The target is a type II toxin-antitoxin system RelE/ParE family toxin from Pseudomonadota.

Target sequence: MPHQVKFTPRAERHLRDLQHYIAAEAGPQTAGRYIERVIDYCLRLETFPLRGTQRDDLRAGLRVLGFERRVAIAFSVEDAVVVVHGIFYGGQDFERLWRDKS

Starting nanobody, numbered sequentially along the chain: QVQLAESGGGLVQAGGSLRLSCAASGRTSNLYSQGWFRQAPGKERDFVAGIRLSDGSTYYADSVKGRFTITRDNYKNTLYLQMDSLKPEDTAVYYCKGILIDSSTRTFSTVWGQGTLVTVSS

Co-folded model of the target and the binder:
Amino acid sequence: MPHQVKFTPRAERHLRDLQHYIAAEAGPQTAGRYIERVIDYCLRLETFPLRGTQRDDLRAGLRVLGFERRVAIAFSVEDAVVVVHGIFYGGQDFERLWRDKS
Amino acid sequence: QVQLAESGGGLVQAGGSLRLSCAASGRTSNLYSQGWFRQAPGKERDFVAGIRLSDGSTYYADSVKGRFTITRDNYKNTLYLQMDSLKPEDTAVYYCKGILIDSSTRTFSTVWGQGTLVTVSS
């Protein structure tokens, strides 16, 4: 029964980077709320984990889900755990950023 | 494990004030952020206000800005919501929420209190 969502070190770094980016663009109040909404959205995968587009071409078992047309969430369902591998902000080439491994 | 317990709800006339409290207990060092949400009859649970624990930054829904103030006593592990200039539209069950992160397992999770009812009469 999946009821935990894990973030890889890469995904956690992506969250911090996104928060800093939004804080610079729209202020820390807007950034804080946005990051919480992204985390909440990821946590809903506990209930409906088989969402998004399958991208086995990038990684076996990978799924990619969009948030507000601006964020791509890359995740997999591994032994009843949802693993978030990366969070990529819109306006960027997701496939290039995924393969860059940063 | 973290548990959240809300208090301070009640009946108040429009224009009045209330202060809600949310006491956190257990492994409170795992708290990443806390916030208040509310659910009016027949509506979905809506965001009211939040606070990030690392730097104390606060954020509010547009409908409550200037009227509500979120604060946290880190010593007591208690979150507060000061609600001033209350309107009938503020009538709802108010829920305290925590976002948790376990750094050893890198697991995020959410914890909710059981809610406290606020009724604002005209």
């Amino acid at each position: 029964m999946p009821h935990q969502v894990k973030f890889t070190p890469r995904a956690e770094r992506h969250l911090r980077d996104l928060q800093h980016y939004i804080a610079a663009e729209a202020g820390p109040q807007t950034a804080g709320r946005y990051i919480e909404r992204v985390i909440d959205y990821c946590l809903r995968l506990e209930t409906f984990p088989l969402r998004g587009t399958q991208r086995d071409d990038l990684r076996a078992g990978l799924r990619v889900l969009g948030f507000e047309r601006r964020v791509a969430i890359a995740f997999s369902v591994e032994d009843a755990v949802v693993v978030v591998h990366g969070i990529f902000y819109g306006g960027q080439d997701f496939e290039r950023l995924w393969r860059d491994k940063s | 494990q973290v548990q959240l317990a809300e208090s301070g709800g009640g009946l108040v006339q429009a224009g009045g004030s209330l202060r809600l409290s949310c006491a956190a207990s257990g492994r409170t060092s795992n708290l990443y952020s806390q916030g208040w949400f509310r659910q009016a009859p027949g509506k979905e649970r809506d965001f009211v206000a939040g606070i990030r624990l690392s730097d104390g930054s606060t954020y509010y829904a547009d409908s409550v800005k200037g009227r509500f103030t979120i604060t946290r006593d880190n010593y007591k592990n208690t979150l507060y919501l000061q609600m001033d200039s209350l309107k009938p539209e503020d009538t709802a069950v108010y829920y305290c929420k925590g976002i948790l992160i376990d750094s050893s397992t890198r697991t995020f999770s959410t914890v909710w209190g059981q809610g406290t009812l606020v009724t604002v009469s005209s």

All structures here are computed, and every binding outcome comes from scoring those models rather than from measurement.

Step 1 is D55S in the nanobody's CDR2, and the predicted effect is negative. The mutation trades a carboxylate for a small hydroxyl, but neither version settles into a reliable position on the toxin, so contacts cannot explain the drop. The starting sequence remains the template, the best design so far, on which each mutation is made.

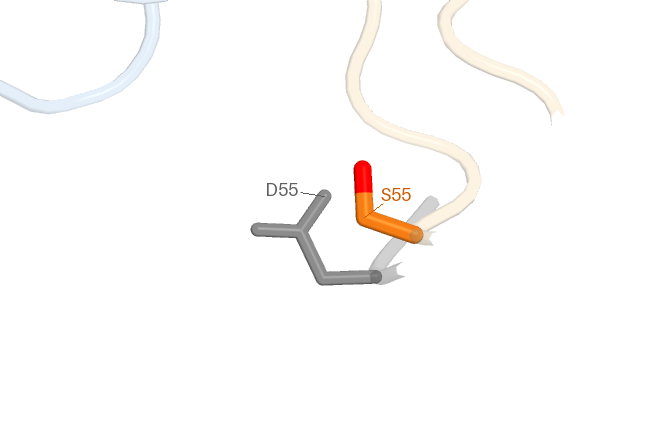
D55S, with no target residue near enough to draw; close-ups show the old side chain in gray, the new one in orange and target residues in blue. In every panel, a dashed line is a polar contact in that particular model; the text goes by what most predictions agree on, which may be fewer bonds.

Step 2, R106L in CDR3, is predicted to bind more weakly. Leucine removes a positive charge and the side chain's hydrogen-bond donors. With the docking still uncertain, I can't tie that to a particular target residue. Arg106 stays.

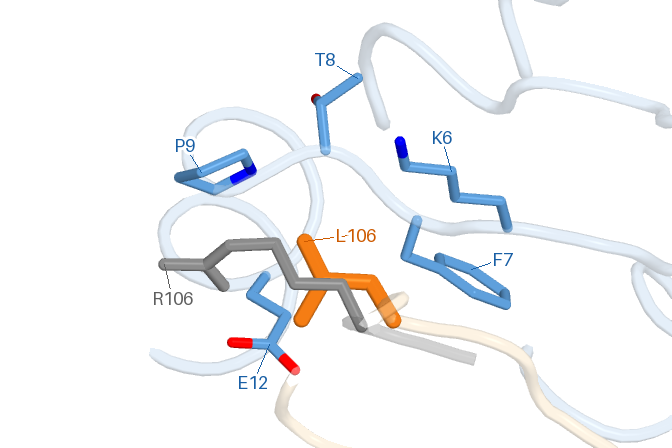
R106L beside target Lys6, Phe7, Thr8, Pro9 and Glu12.

With R106V in step 3, predicted affinity falls as well. A shorter, branched hydrophobe also leaves the complex without a dependable geometry, and the template is unchanged.

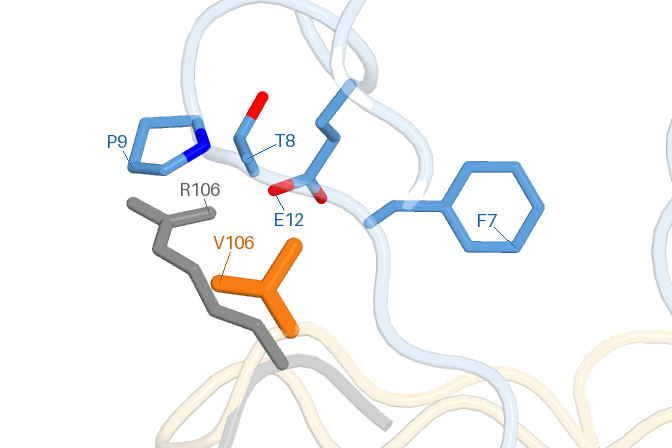
R106V with target Phe7, Thr8, Pro9 and Glu12.

Step 4 makes Y59E in CDR2, which is inferior by the score. An aromatic ring gives way to a flexible acid, though the models are too uncertain to say what the ring was touching. Tyr59 is kept.

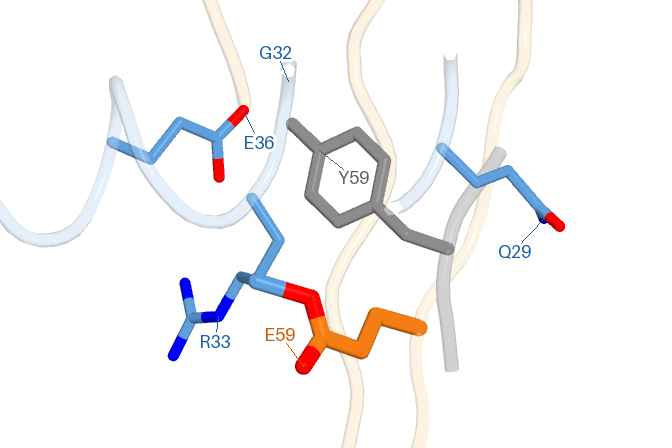
Y59E near target Gln29, Gly32, Arg33 and Glu36.

S33A in CDR1, step 5, is predicted to destabilize the complex. The only chemical difference is the loss of a hydroxyl, but there is no trustworthy interface in which to judge its role. The mutation is dropped.

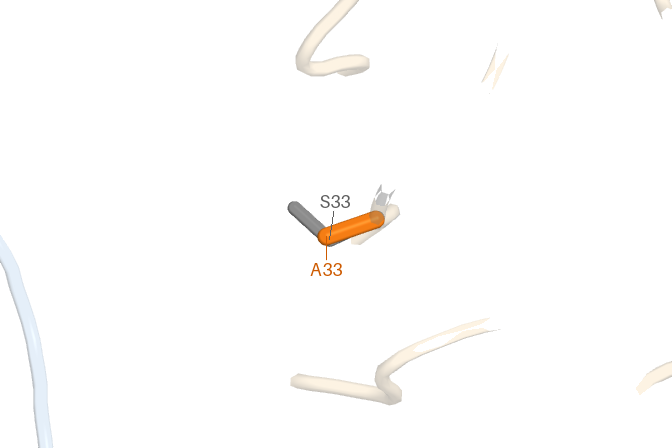
S33A, with the old binder laid onto the new pose and no target residue within drawing range.

Step 6 tries T110E in CDR3, and the predicted effect is negative. The nanobody gains a longer, negatively charged side chain and still has no well-defined placement, so the cause is unclear. Thr110 stays.

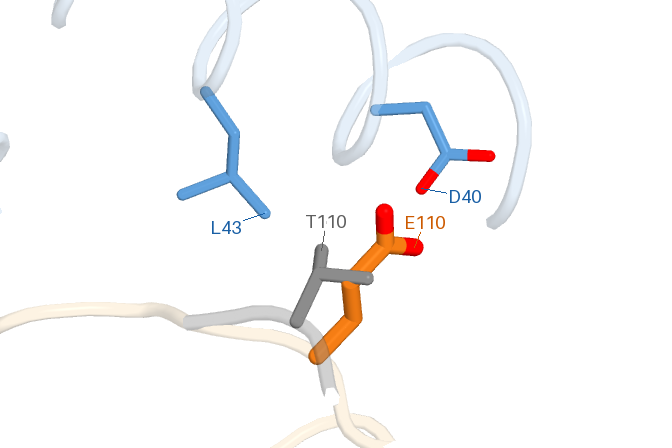
T110E alongside target Asp40 and Leu43.

In step 7, L53V in CDR2, predicted affinity rises sharply. The model now places the nanobody on the toxin with confidence, yet Val53 itself makes no consistent contact with the target. The benefit is presumably indirect: a shorter, beta-branched residue might favor a CDR2 shape that lets the rest of the surface fit. L53V goes into the template.

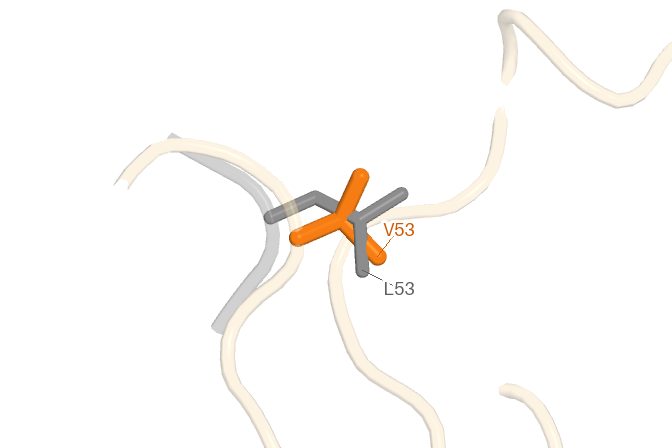
L53V, with no target residue close enough to appear.

Step 8 repeats R106L on this template, and the score is essentially unchanged. Arg106 lies against target Phe7, Thr8, Pro9 and Glu12. It pairs backbone to backbone with Phe7 and makes a further hydrogen bond to that residue's main chain. Leucine loses the further bond and the Thr8 contact, but keeps the backbone pairing and the other packing. In this pose the arginine's head group seems dispensable, although replacing it did cost something in the starting sequence. The template retains Arg106.

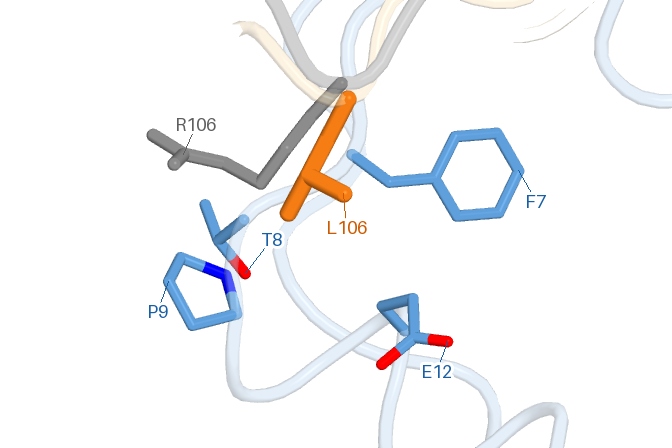
R106L against target Phe7, Thr8, Pro9 and Glu12.

Step 9 is I99V in CDR3, predicted to bind far more weakly. Ile99 rests against Glu36 on a target helix, and with valine the model no longer finds a reliable binding mode. Only a methylene's worth of side chain has gone, which suggests that this position needs enough bulk or reach to fill its space. Ile99 stays.

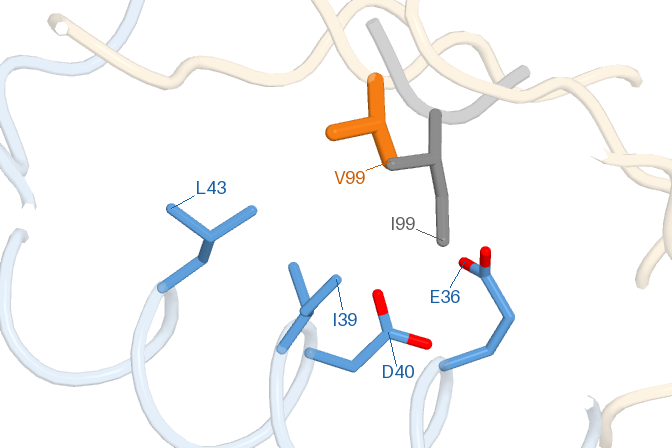
I99V facing target Glu36, Ile39, Asp40 and Leu43.

T107I in CDR3, step 10, is predicted to stabilize the complex greatly. Thr107 packed against Gln4 on a target strand, and isoleucine covers both Gln4 and Lys6. Elsewhere, the nanobody's Ile99 picks up target Ile39, and its Lys65 forms a hydrogen bond to target Gln29.

Glutamine and lysine have polar tips but hydrocarbon stems, on which a nonpolar side chain can rest. My reading is that removing the hydroxyl helps while the retained beta-branching suits an extended backbone, since the flanking nanobody residues pair with the target's main chain. T107I joins the template.

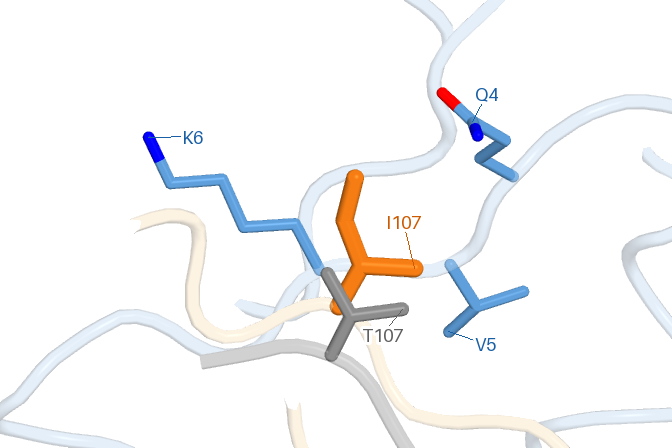
T107I next to target Gln4, Val5 and Lys6.

Step 11, Y59F, leaves predicted affinity about where it was. Tyr59 lies across target Gln29, Gly32, Arg33 and Glu36, with a hydrogen bond to Glu36. Phenylalanine preserves the packing but gives up that bond, and the link from nanobody Lys65 to target Gln29 also disappears. Neither loss shows in the outcome, so the ring is probably the useful part. Glycine has no side chain, which leaves room for a flat ring to approach the helix at Gly32. The template keeps Tyr59.

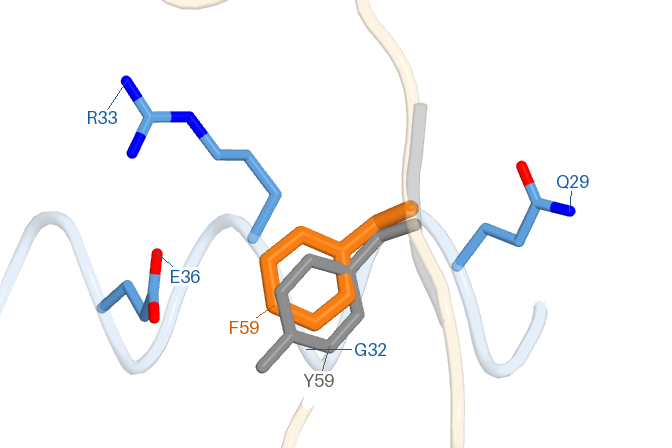
Y59F over target Gln29, Gly32, Arg33 and Glu36.

For I107V in step 12, the predicted effect is neutral. Valine still touches target Gln4 but no longer reaches Lys6, and the nanobody's Lys65 again lets go of target Gln29. That argues against either lost contact being the main source of the gain in step 10. Valine is nearly the same shape as threonine, so nonpolar character looks more important here than length. Ile107 remains.

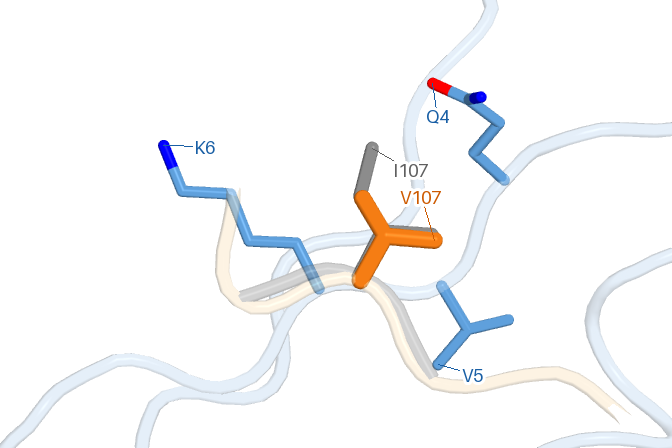
I107V with target Gln4, Val5 and Lys6.

Step 13 returns to Y59E, and predicted affinity falls steeply. Where tyrosine spanned the target helix from Gln29 to Glu36, the glutamate variant has no credible docked position. It lacks the ring that phenylalanine preserved, and in the template's geometry it would bring a negative charge near target Glu36. Either could contribute, and any attraction to target Arg33 is apparently not enough to compensate. Tyr59 stays.

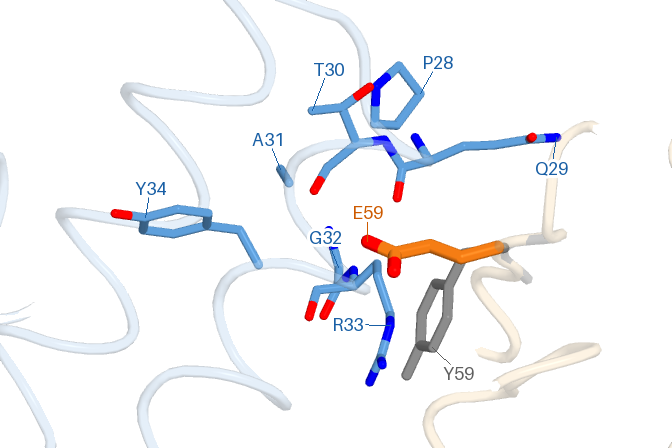
Y59E laid onto the earlier design's pose, with target residues Pro28 through Tyr34.

Step 14 brings S33D, which is far inferior by the score. The nanobody's Ser33 hydrogen-bonds to target Glu36, whereas aspartate only grazes it, and the bond from nanobody Lys65 to target Gln29 is lost too. A hydroxyl can donate a hydrogen bond to a carboxylate, but a second carboxylate normally cannot, and the like charges repel. That is the likely problem, and a role for the hydroxyl would also fit the earlier S33A result, uncertain as that structure was. Serine is retained.

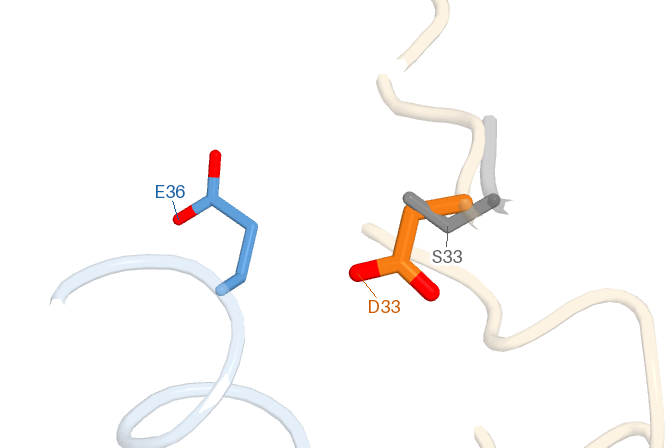
S33D opposite target Glu36.

R52M in CDR2, step 15, is predicted to bind more tightly. Arg52 made a hydrogen bond to target Gln19, while methionine packs against target Gly32. A flexible, uncharged side chain plausibly suits this exposed piece of helix better than a guanidinium group, which is costly to strip of water.

The surroundings shift as well. The nanobody's Tyr32 now meets target Ile35, and its Ser57 meets target Pro28. Meanwhile its Lys65 loses the bond to target Gln29, and its Arg106 gives up a salt bridge with target Glu12 and sits near the like-charged Lys6. The gain is the net result of all this, so I wouldn't assign it to the Gly32 contact alone. R52M is carried into the template.

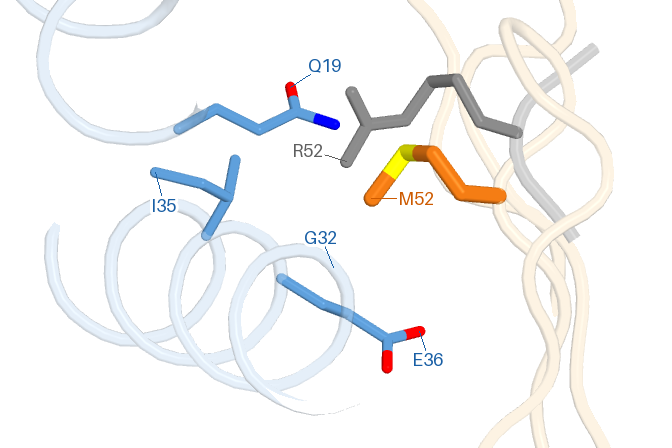
R52M among target Gln19, Gly32, Ile35 and Glu36.

Step 16 is T58L in CDR2, with no appreciable change in predicted affinity. Threonine and leucine both just brush target Gln29, so the extra hydrocarbon seems to have little to pack against. A hydrogen bond appears between nanobody Asp55 and target Gln19 without a noticeable benefit. Thr58 stays.

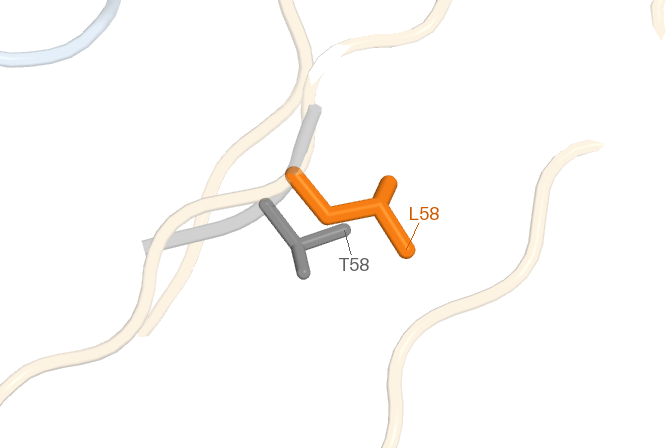
T58L, with no target residue near enough to show.

I99L, step 17, scores about level with the template. Ile99 touches target Glu36 and Ile39, and leucine holds on to Ile39 alone. Leucine has the same volume as isoleucine with different branching, while the poorly tolerated valine is smaller. Although valine was tried on an earlier template, the comparison suggests that sufficient hydrophobic bulk matters more than the Glu36 contact itself. Ile99 is kept.

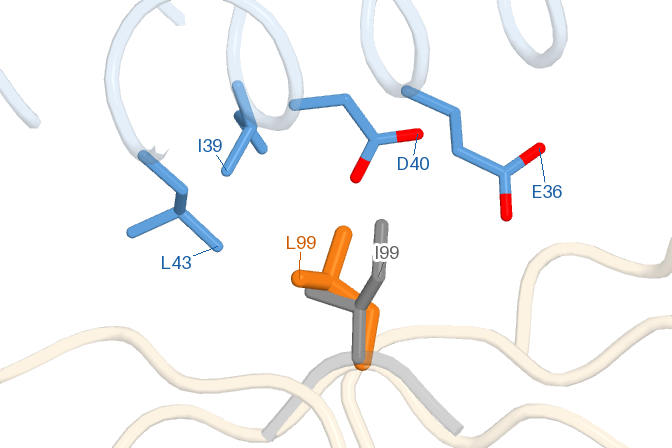
I99L near target Glu36, Ile39, Asp40 and Leu43.

Step 18 introduces F108Y in CDR3, and the complex is predicted to be about equally stable. Phe108 pairs its backbone with target Val5 and sets its ring against target Phe7, Leu15 and Ile39. Tyrosine keeps all of this except Leu15, and adds packing and a hydrogen bond with target Glu12.

The nanobody's Arg106 also regains its salt bridge to target Glu12 and moves clear of Lys6. However, nanobody Tyr32 and Ser57 lose their respective contacts with target Ile35 and Pro28. The polar gains and packing losses may simply cancel. Phe108 stays in the template.

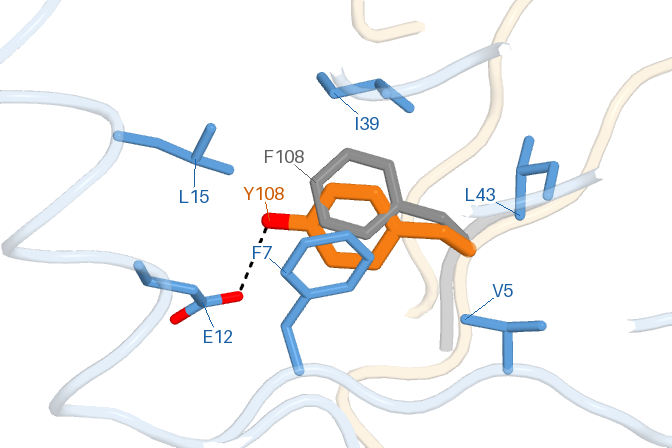
F108Y surrounded by target Val5, Phe7, Glu12, Leu15, Ile39 and Leu43.

In step 19, D55Q makes no real difference to the score. Asp55 only skims target Gln19 and Pro28, while the longer, neutral glutamine forms a hydrogen bond to Gln19. At the rim of an interface, such a bond probably just replaces one with water. The mutation is not adopted.

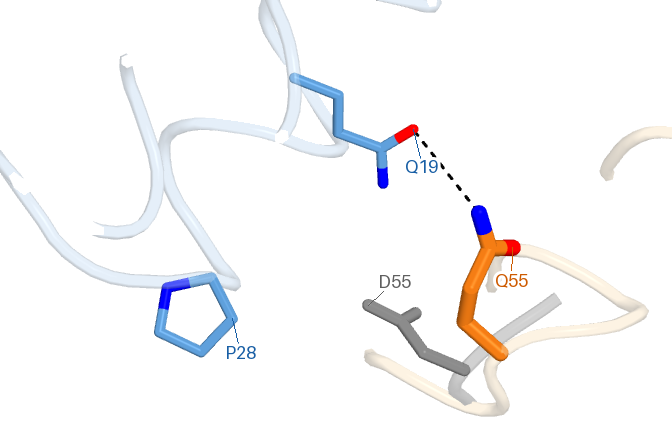
D55Q beside target Gln19 and Pro28.

The best design overall is the template from step 15, carrying R52M, L53V and T107I. It has a confidently modelled interface and is predicted to bind far more tightly than the starting nanobody.

Final sequence: QVQLAESGGGLVQAGGSLRLSCAASGRTSNLYSQGWFRQAPGKERDFVAGIMVSDGSTYYADSVKGRFTITRDNYKNTLYLQMDSLKPEDTAVYYCKGILIDSSTRIFSTVWGQGTLVTVSS

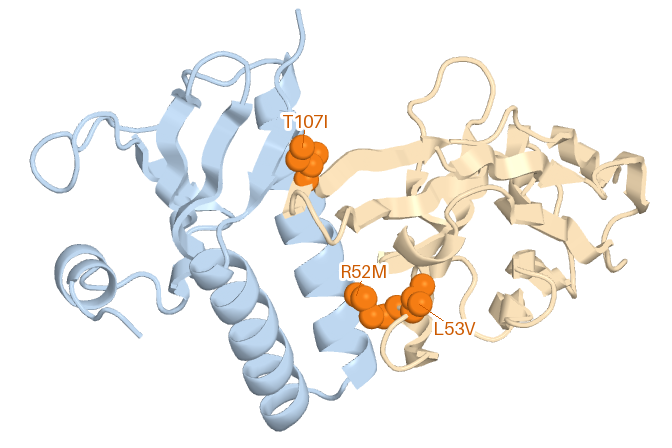
The whole final complex, with the target in pale blue, the nanobody in pale orange and side chains that differ from the start as orange spheres.

The predictions favor a binder that grips both the target's strand from Gln4 to Phe7 and its helix from Pro28 to Asp40. Along the strand, nanobody positions 106 and 108 supply backbone pairing with target Phe7 and Val5. Between them, position 107 favors a nonpolar, beta-branched residue, Ile or Val. An aromatic ring at 108, Phe or Tyr, fits against target Phe7 and Ile39.

On the helix, the models favor an aromatic at nanobody position 59, methionine over arginine at 52, and Ile or Leu at 99 to cover target Ile39. Valine at 53 appears to help indirectly. The final model also has nanobody Tyr32 on target Ile35 and Ile39, framework Phe47 on target Arg33, and Lys97 in a salt bridge with target Asp40, though none of those nanobody residues was varied.

The predictions disfavor shrinking position 99 to valine, replacing Ser33 with alanine, and especially putting acids at nanobody positions 33 or 59, near target Glu36. Extra hydrogen bonds to target Glu12 or Gln19 bring no clear predicted gain, so well-fitted nonpolar packing and backbone pairing are the features to preserve.